# Nanobody variants against a DUF493 family protein

The target is a DUF493 family protein from a Bdellovibrionales bacterium.

Target sequence: MTKSRYTGDHSKFKSVLEAEYTWPADYMFKFIVPKDSVPKVEAMFPHHPISFRNSRNGNYISATITIRADSADLIIAIYEKASHIKGLIAL

Starting nanobody, numbered sequentially along the chain: QVQLVESGGGLVQSGDSLRLSCTASGRISDFILTGWYRQAPGKRRELVADIQKLGFITYADSVKGRFTISRDNTKDTVYLQMNSLKPEDTAVYYCNAKKGLGVTDYWGKGTQVTVSS

Every structure and binding effect described here is computed rather than measured.

## Phe56Leu

Q: Would Phe56Leu be a step backward for this binder?

A: Yes, predicted binding worsens. Phe56 in CDR2 rests against target Tyr79, a helix residue. With leucine, the complex cannot be modelled reliably, perhaps because the smaller side chain offers less contact surface.

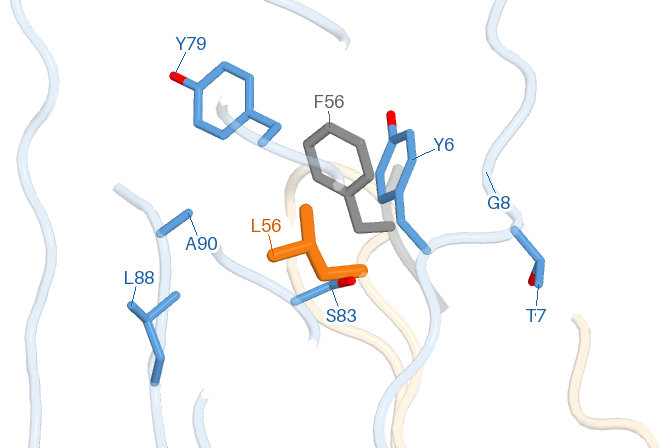
Phe56Leu near target Tyr79 and Ala90, with the old side chain gray, the new one orange and target residues blue. Only one of the repeated predictions is pictured each time, with dashes for its possible hydrogen bonds; the discussion ignores those that don't recur across predictions.

## Ile57Gln

Q: Can Ile57Gln be regarded as beneficial?

A: No, it is predicted to be inconsequential. Ile57 in CDR2 only grazes target Arg5, Tyr6 and Thr7. Glutamine hydrogen-bonds to Thr7 and pairs backbones with Arg5, without evident benefit.

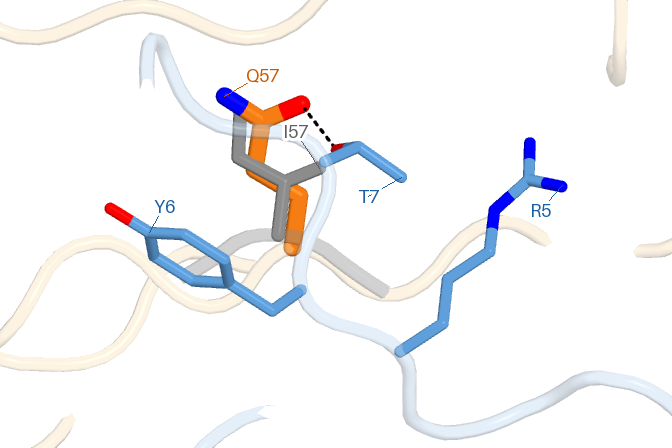
Ile57Gln beside target Arg5, Tyr6 and Thr7.

## Gln52Ile and Phe56Asn

Q: Might Gln52Ile with Phe56Asn make this a weaker binder?

A: Yes, weaker by prediction. Gln52 in CDR2 hydrogen-bonds to the backbone of target Leu88 and Ala90, which isoleucine's side chain cannot do, while asparagine removes the ring against target Tyr79. No dependable pose emerges, and either replacement could be responsible.

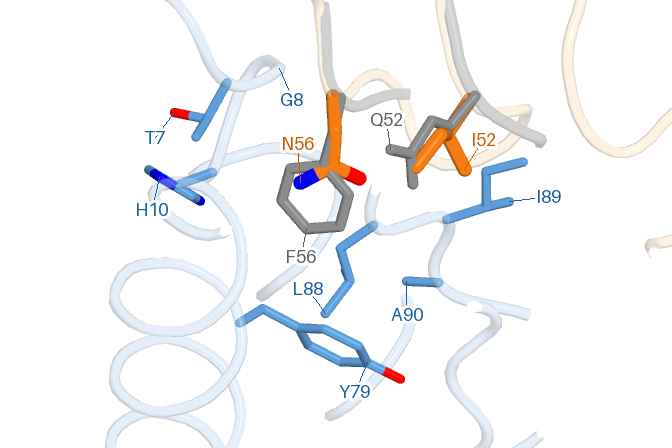
Gln52Ile and Phe56Asn overlaid on the earlier pose, near target Tyr79, Leu88 and Ala90.

## Leu33Phe

Q: If we make Leu33Phe, do we lose affinity?

A: Yes, computed affinity falls. Leu33 in CDR1 makes a hydrophobic contact with target Ile89. With phenylalanine, the binder's placement becomes uncertain, leaving the cause unclear.

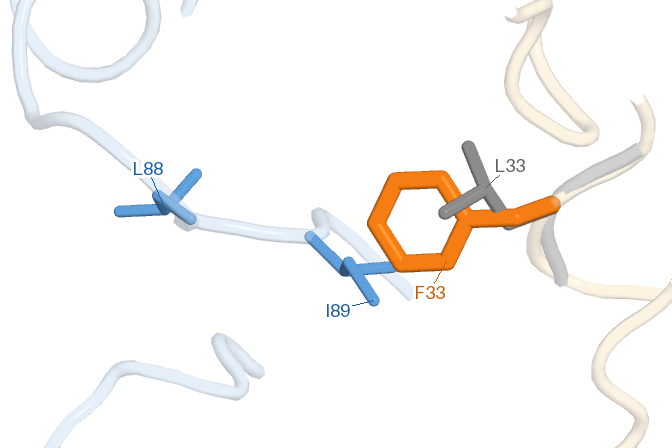
Leu33Phe overlaid on the earlier pose, near target Leu88 and Ile89.

## Phe56Ile and Leu101Asn

Q: Are Phe56Ile and Leu101Asn likely to make the binder stickier?

A: No, it is predicted to be less sticky. Phe56 meets target Tyr79, and Leu101 in CDR3 meets target Ile32 and Ser55. Shrinking one and making the other polar leaves no reliable pose, and their effects cannot be separated.

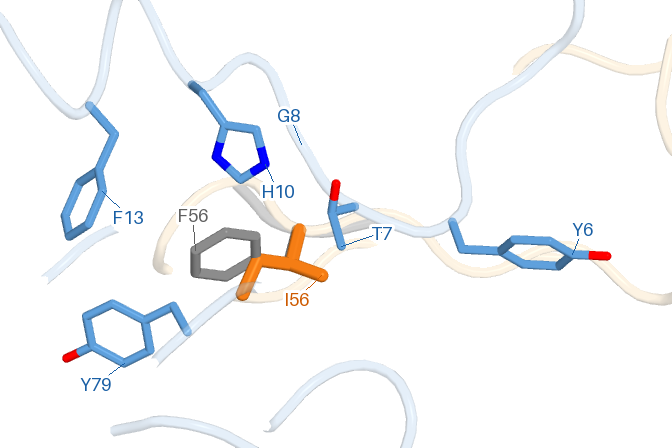
Phe56Ile overlaid on the earlier pose, near target Phe13 and Tyr79.

## Leu101Phe

Q: Would Leu101Phe be a step backward?

A: No, the prediction is more like standing still. The ring keeps leucine's contact with target Ile32 and trades Ser55 for Tyr60 and Ile89. This largely hydrophobic patch seems to accept either side chain.

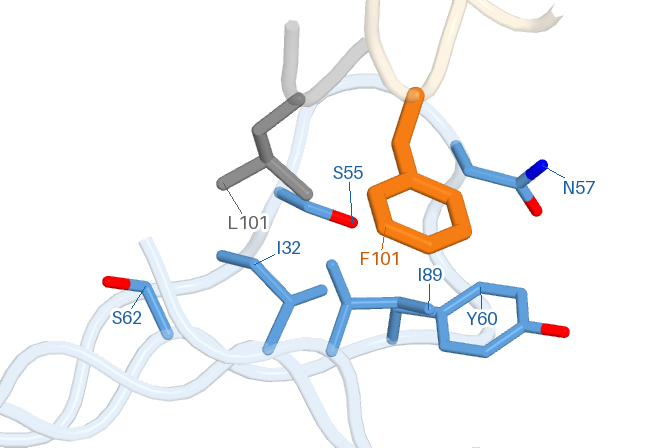
Leu101Phe among target Ile32, Tyr60 and Ile89.

## Leu101Tyr

Q: Does Leu101Tyr benefit engagement of the target?

A: No, it is computed to be detrimental. Leucine's fit against target Ile32 and Ser55 gives way to an uncertain pose. Since phenylalanine is tolerated, tyrosine's extra hydroxyl may lack room or a hydrogen-bonding partner.

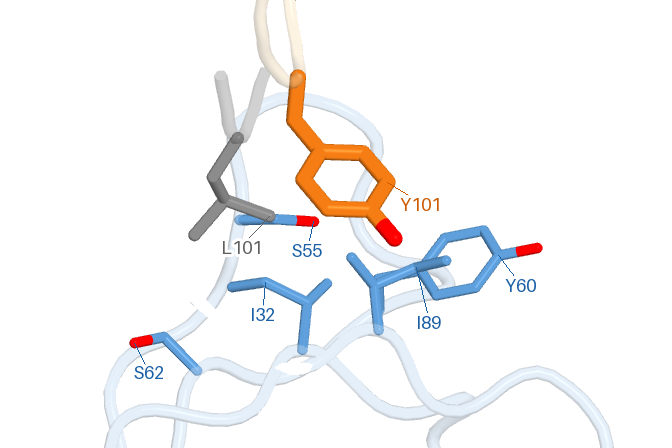
Leu101Tyr near target Ile32, Ser55 and Tyr60.

## Phe56Leu and Gly102Asp

Q: I wonder whether Phe56Leu with Gly102Asp makes this a weaker binder?

A: Not weaker; stronger, in fact, by prediction, and this variant becomes the running best. Gly102 in CDR3 has no lasting contact, whereas aspartate hydrogen-bonds to target Ser55 and the backbone of Arg56 and Asn57. Leu56 keeps target Tyr79 and adds Phe13, while binder Val103 gains target Tyr60. Because Phe56Leu alone does worse, aspartate probably drives the gain, though the two may cooperate.

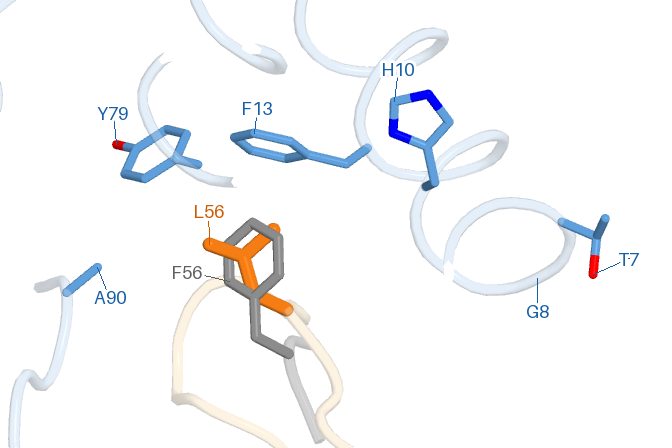
Phe56Leu beside target Phe13 and Tyr79.

## Ile57Gln with Leu56 and Asp102 in place

Q: If we make Ile57Gln now, do we lose affinity?

A: No, we gain predicted affinity, and Gln57 joins the running best. Ile57 has no stable contact here, but Gln57 pairs backbones with target Gly8. Binder Tyr59 also engages target Tyr6, and binder Leu47 reaches target Arg5. The benefit may be indirect, with the binder settling against the target's N-terminal loop, and evidently depends on the other replacements.

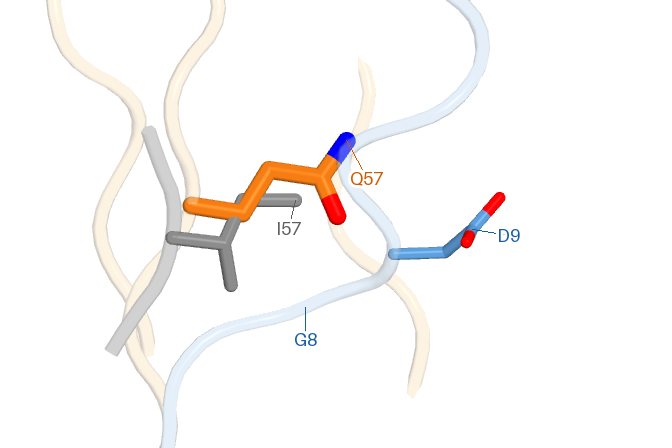
Ile57Gln beside target Gly8 and Asp9.

## Thr34Met

Q: Is Thr34Met likely to make the binder stickier?

A: No, the model suggests less sticky. Neither side chain at this CDR1 position steadily touches the target. However, binder Tyr59 and Gly65 lose contacts with target Tyr6, and binder Asp61 loses one with target Ser4. Bulkier methionine may disturb the nanobody's own packing.

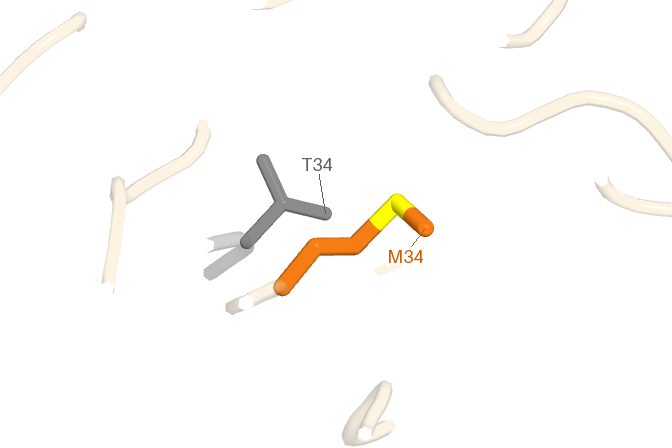
Thr34Met, with no target residue close enough to draw.

## Asp102Asn

Q: Would Asp102Asn be a step backward?

A: Yes, predicted binding worsens sharply. Aspartate's hydrogen bonds to the target's Ser55–Asn57 loop give way to an unreliable pose. Asparagine is similar in size but neutral, suggesting that the charged carboxylate matters.

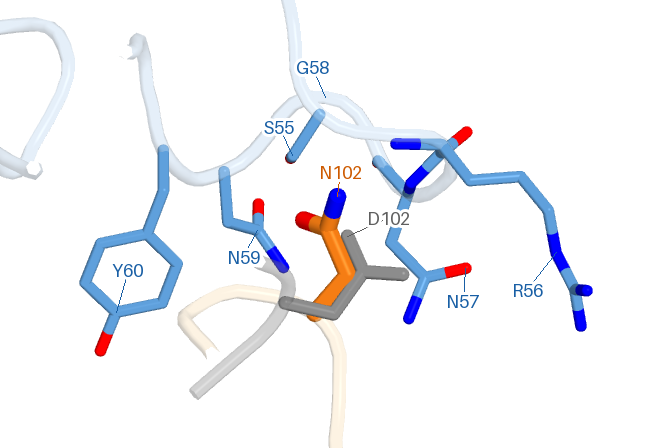
Asp102Asn overlaid on the earlier pose, near target Ser55, Arg56 and Asn57.

## Leu33Tyr

Q: Can Leu33Tyr be regarded as beneficial?

A: No, its computed effect is inconsequential. Tyrosine only brushes target Ile89, which leucine lies against. Binder Gln52 moves from target Ala90 to Ile89, and binder Thr58 hydrogen-bonds to target Arg5, possibly compensating. A ring is therefore tolerable here, although phenylalanine does worse in the starting design.

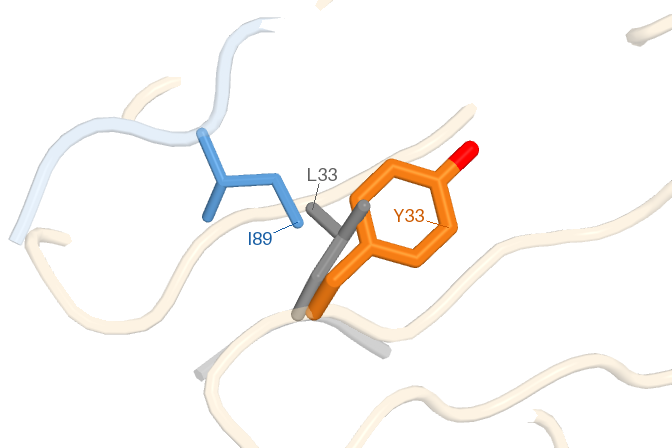
Leu33Tyr beside target Ile89.

## Leu56Gly

Q: Could you tell me whether Leu56Gly makes this a weaker binder?

A: Yes, it is predicted to be far weaker. Glycine has no side chain to meet target Phe13 and Tyr79. The binder shifts, and despite some new contacts elsewhere, its Gln57 loses the bond to target Gly8. Hydrophobic bulk here appears to hold CDR2 in position.

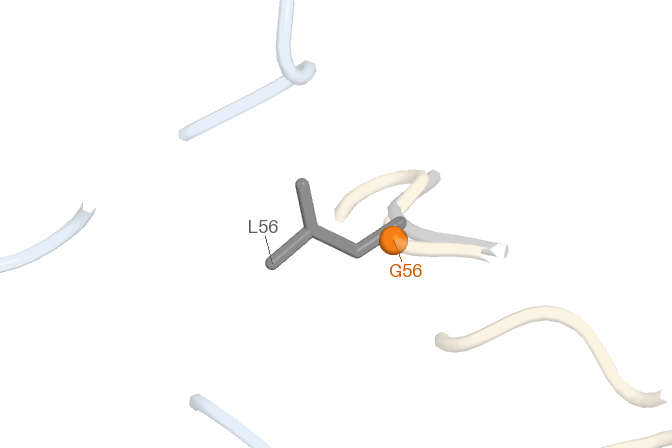
Leu56Gly, with the old binder overlaid on the new pose and no target residue close enough to draw.

## Asp102Phe

Q: If we make Asp102Phe, do we lose affinity?

A: Yes, computed affinity falls steeply, and no convincing pose remains. A bulky nonpolar ring cannot reproduce aspartate's hydrogen bonds to the target's Ser55–Asn57 loop, which probably explains the loss.

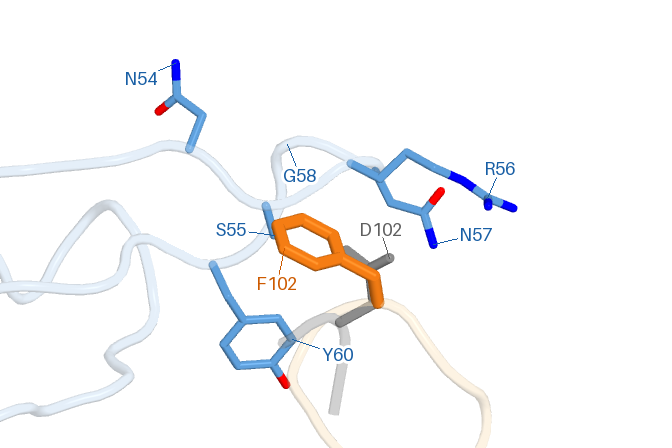
Asp102Phe overlaid on the earlier pose, near target Ser55, Arg56 and Asn57.

## Gln52Thr

Q: Is Gln52Thr likely to make the binder stickier?

A: Yes, it is predicted to be stickier, and Thr52 joins the running best. Glutamine hydrogen-bonds to the backbone of target Ala90, whereas threonine sits against target Tyr6. Binder Leu56 also gains Tyr6, and binder Gln57 and Thr58 bond to the backbone of target Thr7 and Arg5, respectively. Binder Leu47 and Tyr59 give up their contacts with Arg5 and Tyr6. The shorter side chain may let the target's N-terminal loop nestle against CDR2.

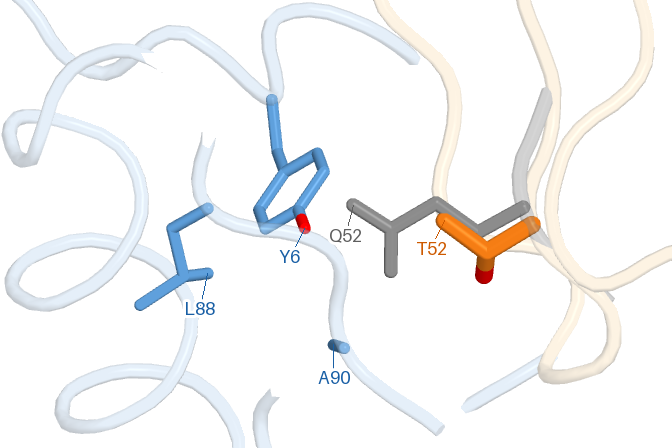
Gln52Thr near target Tyr6, Leu88 and Ala90.

## Asp102Gln

Q: Would Asp102Gln be a step backward?

A: Yes, modelled binding worsens greatly. Longer and neutral, glutamine merely skims target Arg56 and loses aspartate's hydrogen bonds. The binder shifts, breaking CDR2 contacts with target Arg5, Thr7 and Ala90. Polarity alone seems insufficient.

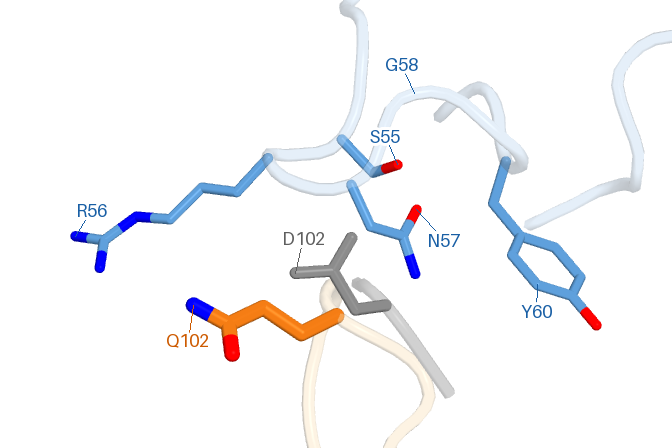
Asp102Gln near target Ser55, Arg56 and Asn57.

## Asp102Gly

Q: Can Asp102Gly be regarded as beneficial?

A: No, it is predicted to be highly detrimental. Restoring glycine removes the carboxylate that grips the target's Ser55–Asn57 loop, and the pose becomes uncertain. This reversal shows how much the running best relies on Asp102.

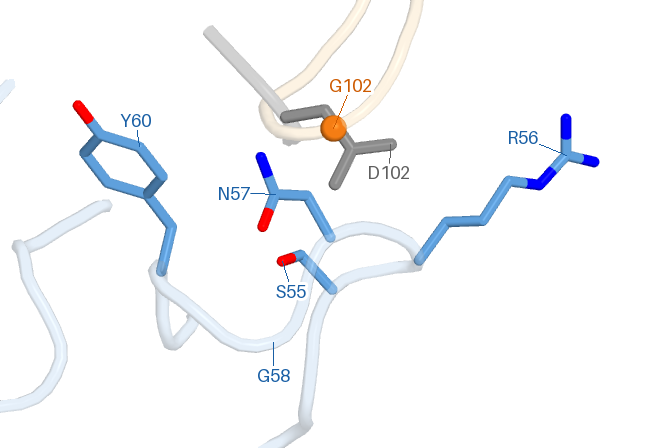
Asp102Gly overlaid on the earlier pose, near target Ser55, Arg56 and Asn57.

## The final design

The best design overall carries Gln52Thr, Phe56Leu, Ile57Gln and Gly102Asp. It is predicted to bind far better than the starting nanobody, with moderate confidence in the modelled interface.

Final sequence: QVQLVESGGGLVQSGDSLRLSCTASGRISDFILTGWYRQAPGKRRELVADITKLGLQTYADSVKGRFTISRDNTKDTVYLQMNSLKPEDTAVYYCNAKKGLDVTDYWGKGTQVTVSS

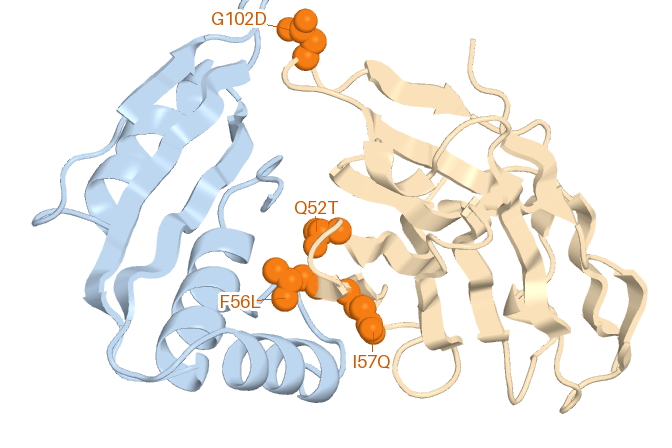
The final complex, with the target pale blue, the binder pale orange and the changed side chains as orange spheres.

## What this target wants from a binder

The predictions most clearly favor aspartate at binder position 102, hydrogen-bonded to the target's Ser55–Asn57 loop. They also favor hydrophobic side chains at binder 56, against target Tyr6, Phe13 and Tyr79, and at binder 101, where leucine or phenylalanine meets target Ile32. Binder Ile32, Leu33, Leu54 and Val103 together cover the target's Ile89–Leu91 stretch, though of these only position 33 is varied.

Along the target's N-terminal loop, the models favor compact Thr52 and polar Gln57 in the binder, with backbone hydrogen bonds from CDR2 and a salt bridge between binder Asp50 and target Arg5.

They disfavor every tested alternative to binder Asp102, along with glycine at 56, tyrosine at 101, methionine at 34 and, in the starting design, phenylalanine at 33. Context matters too: Leu56 and Gln57 appear in improved variants only once Asp102 is present.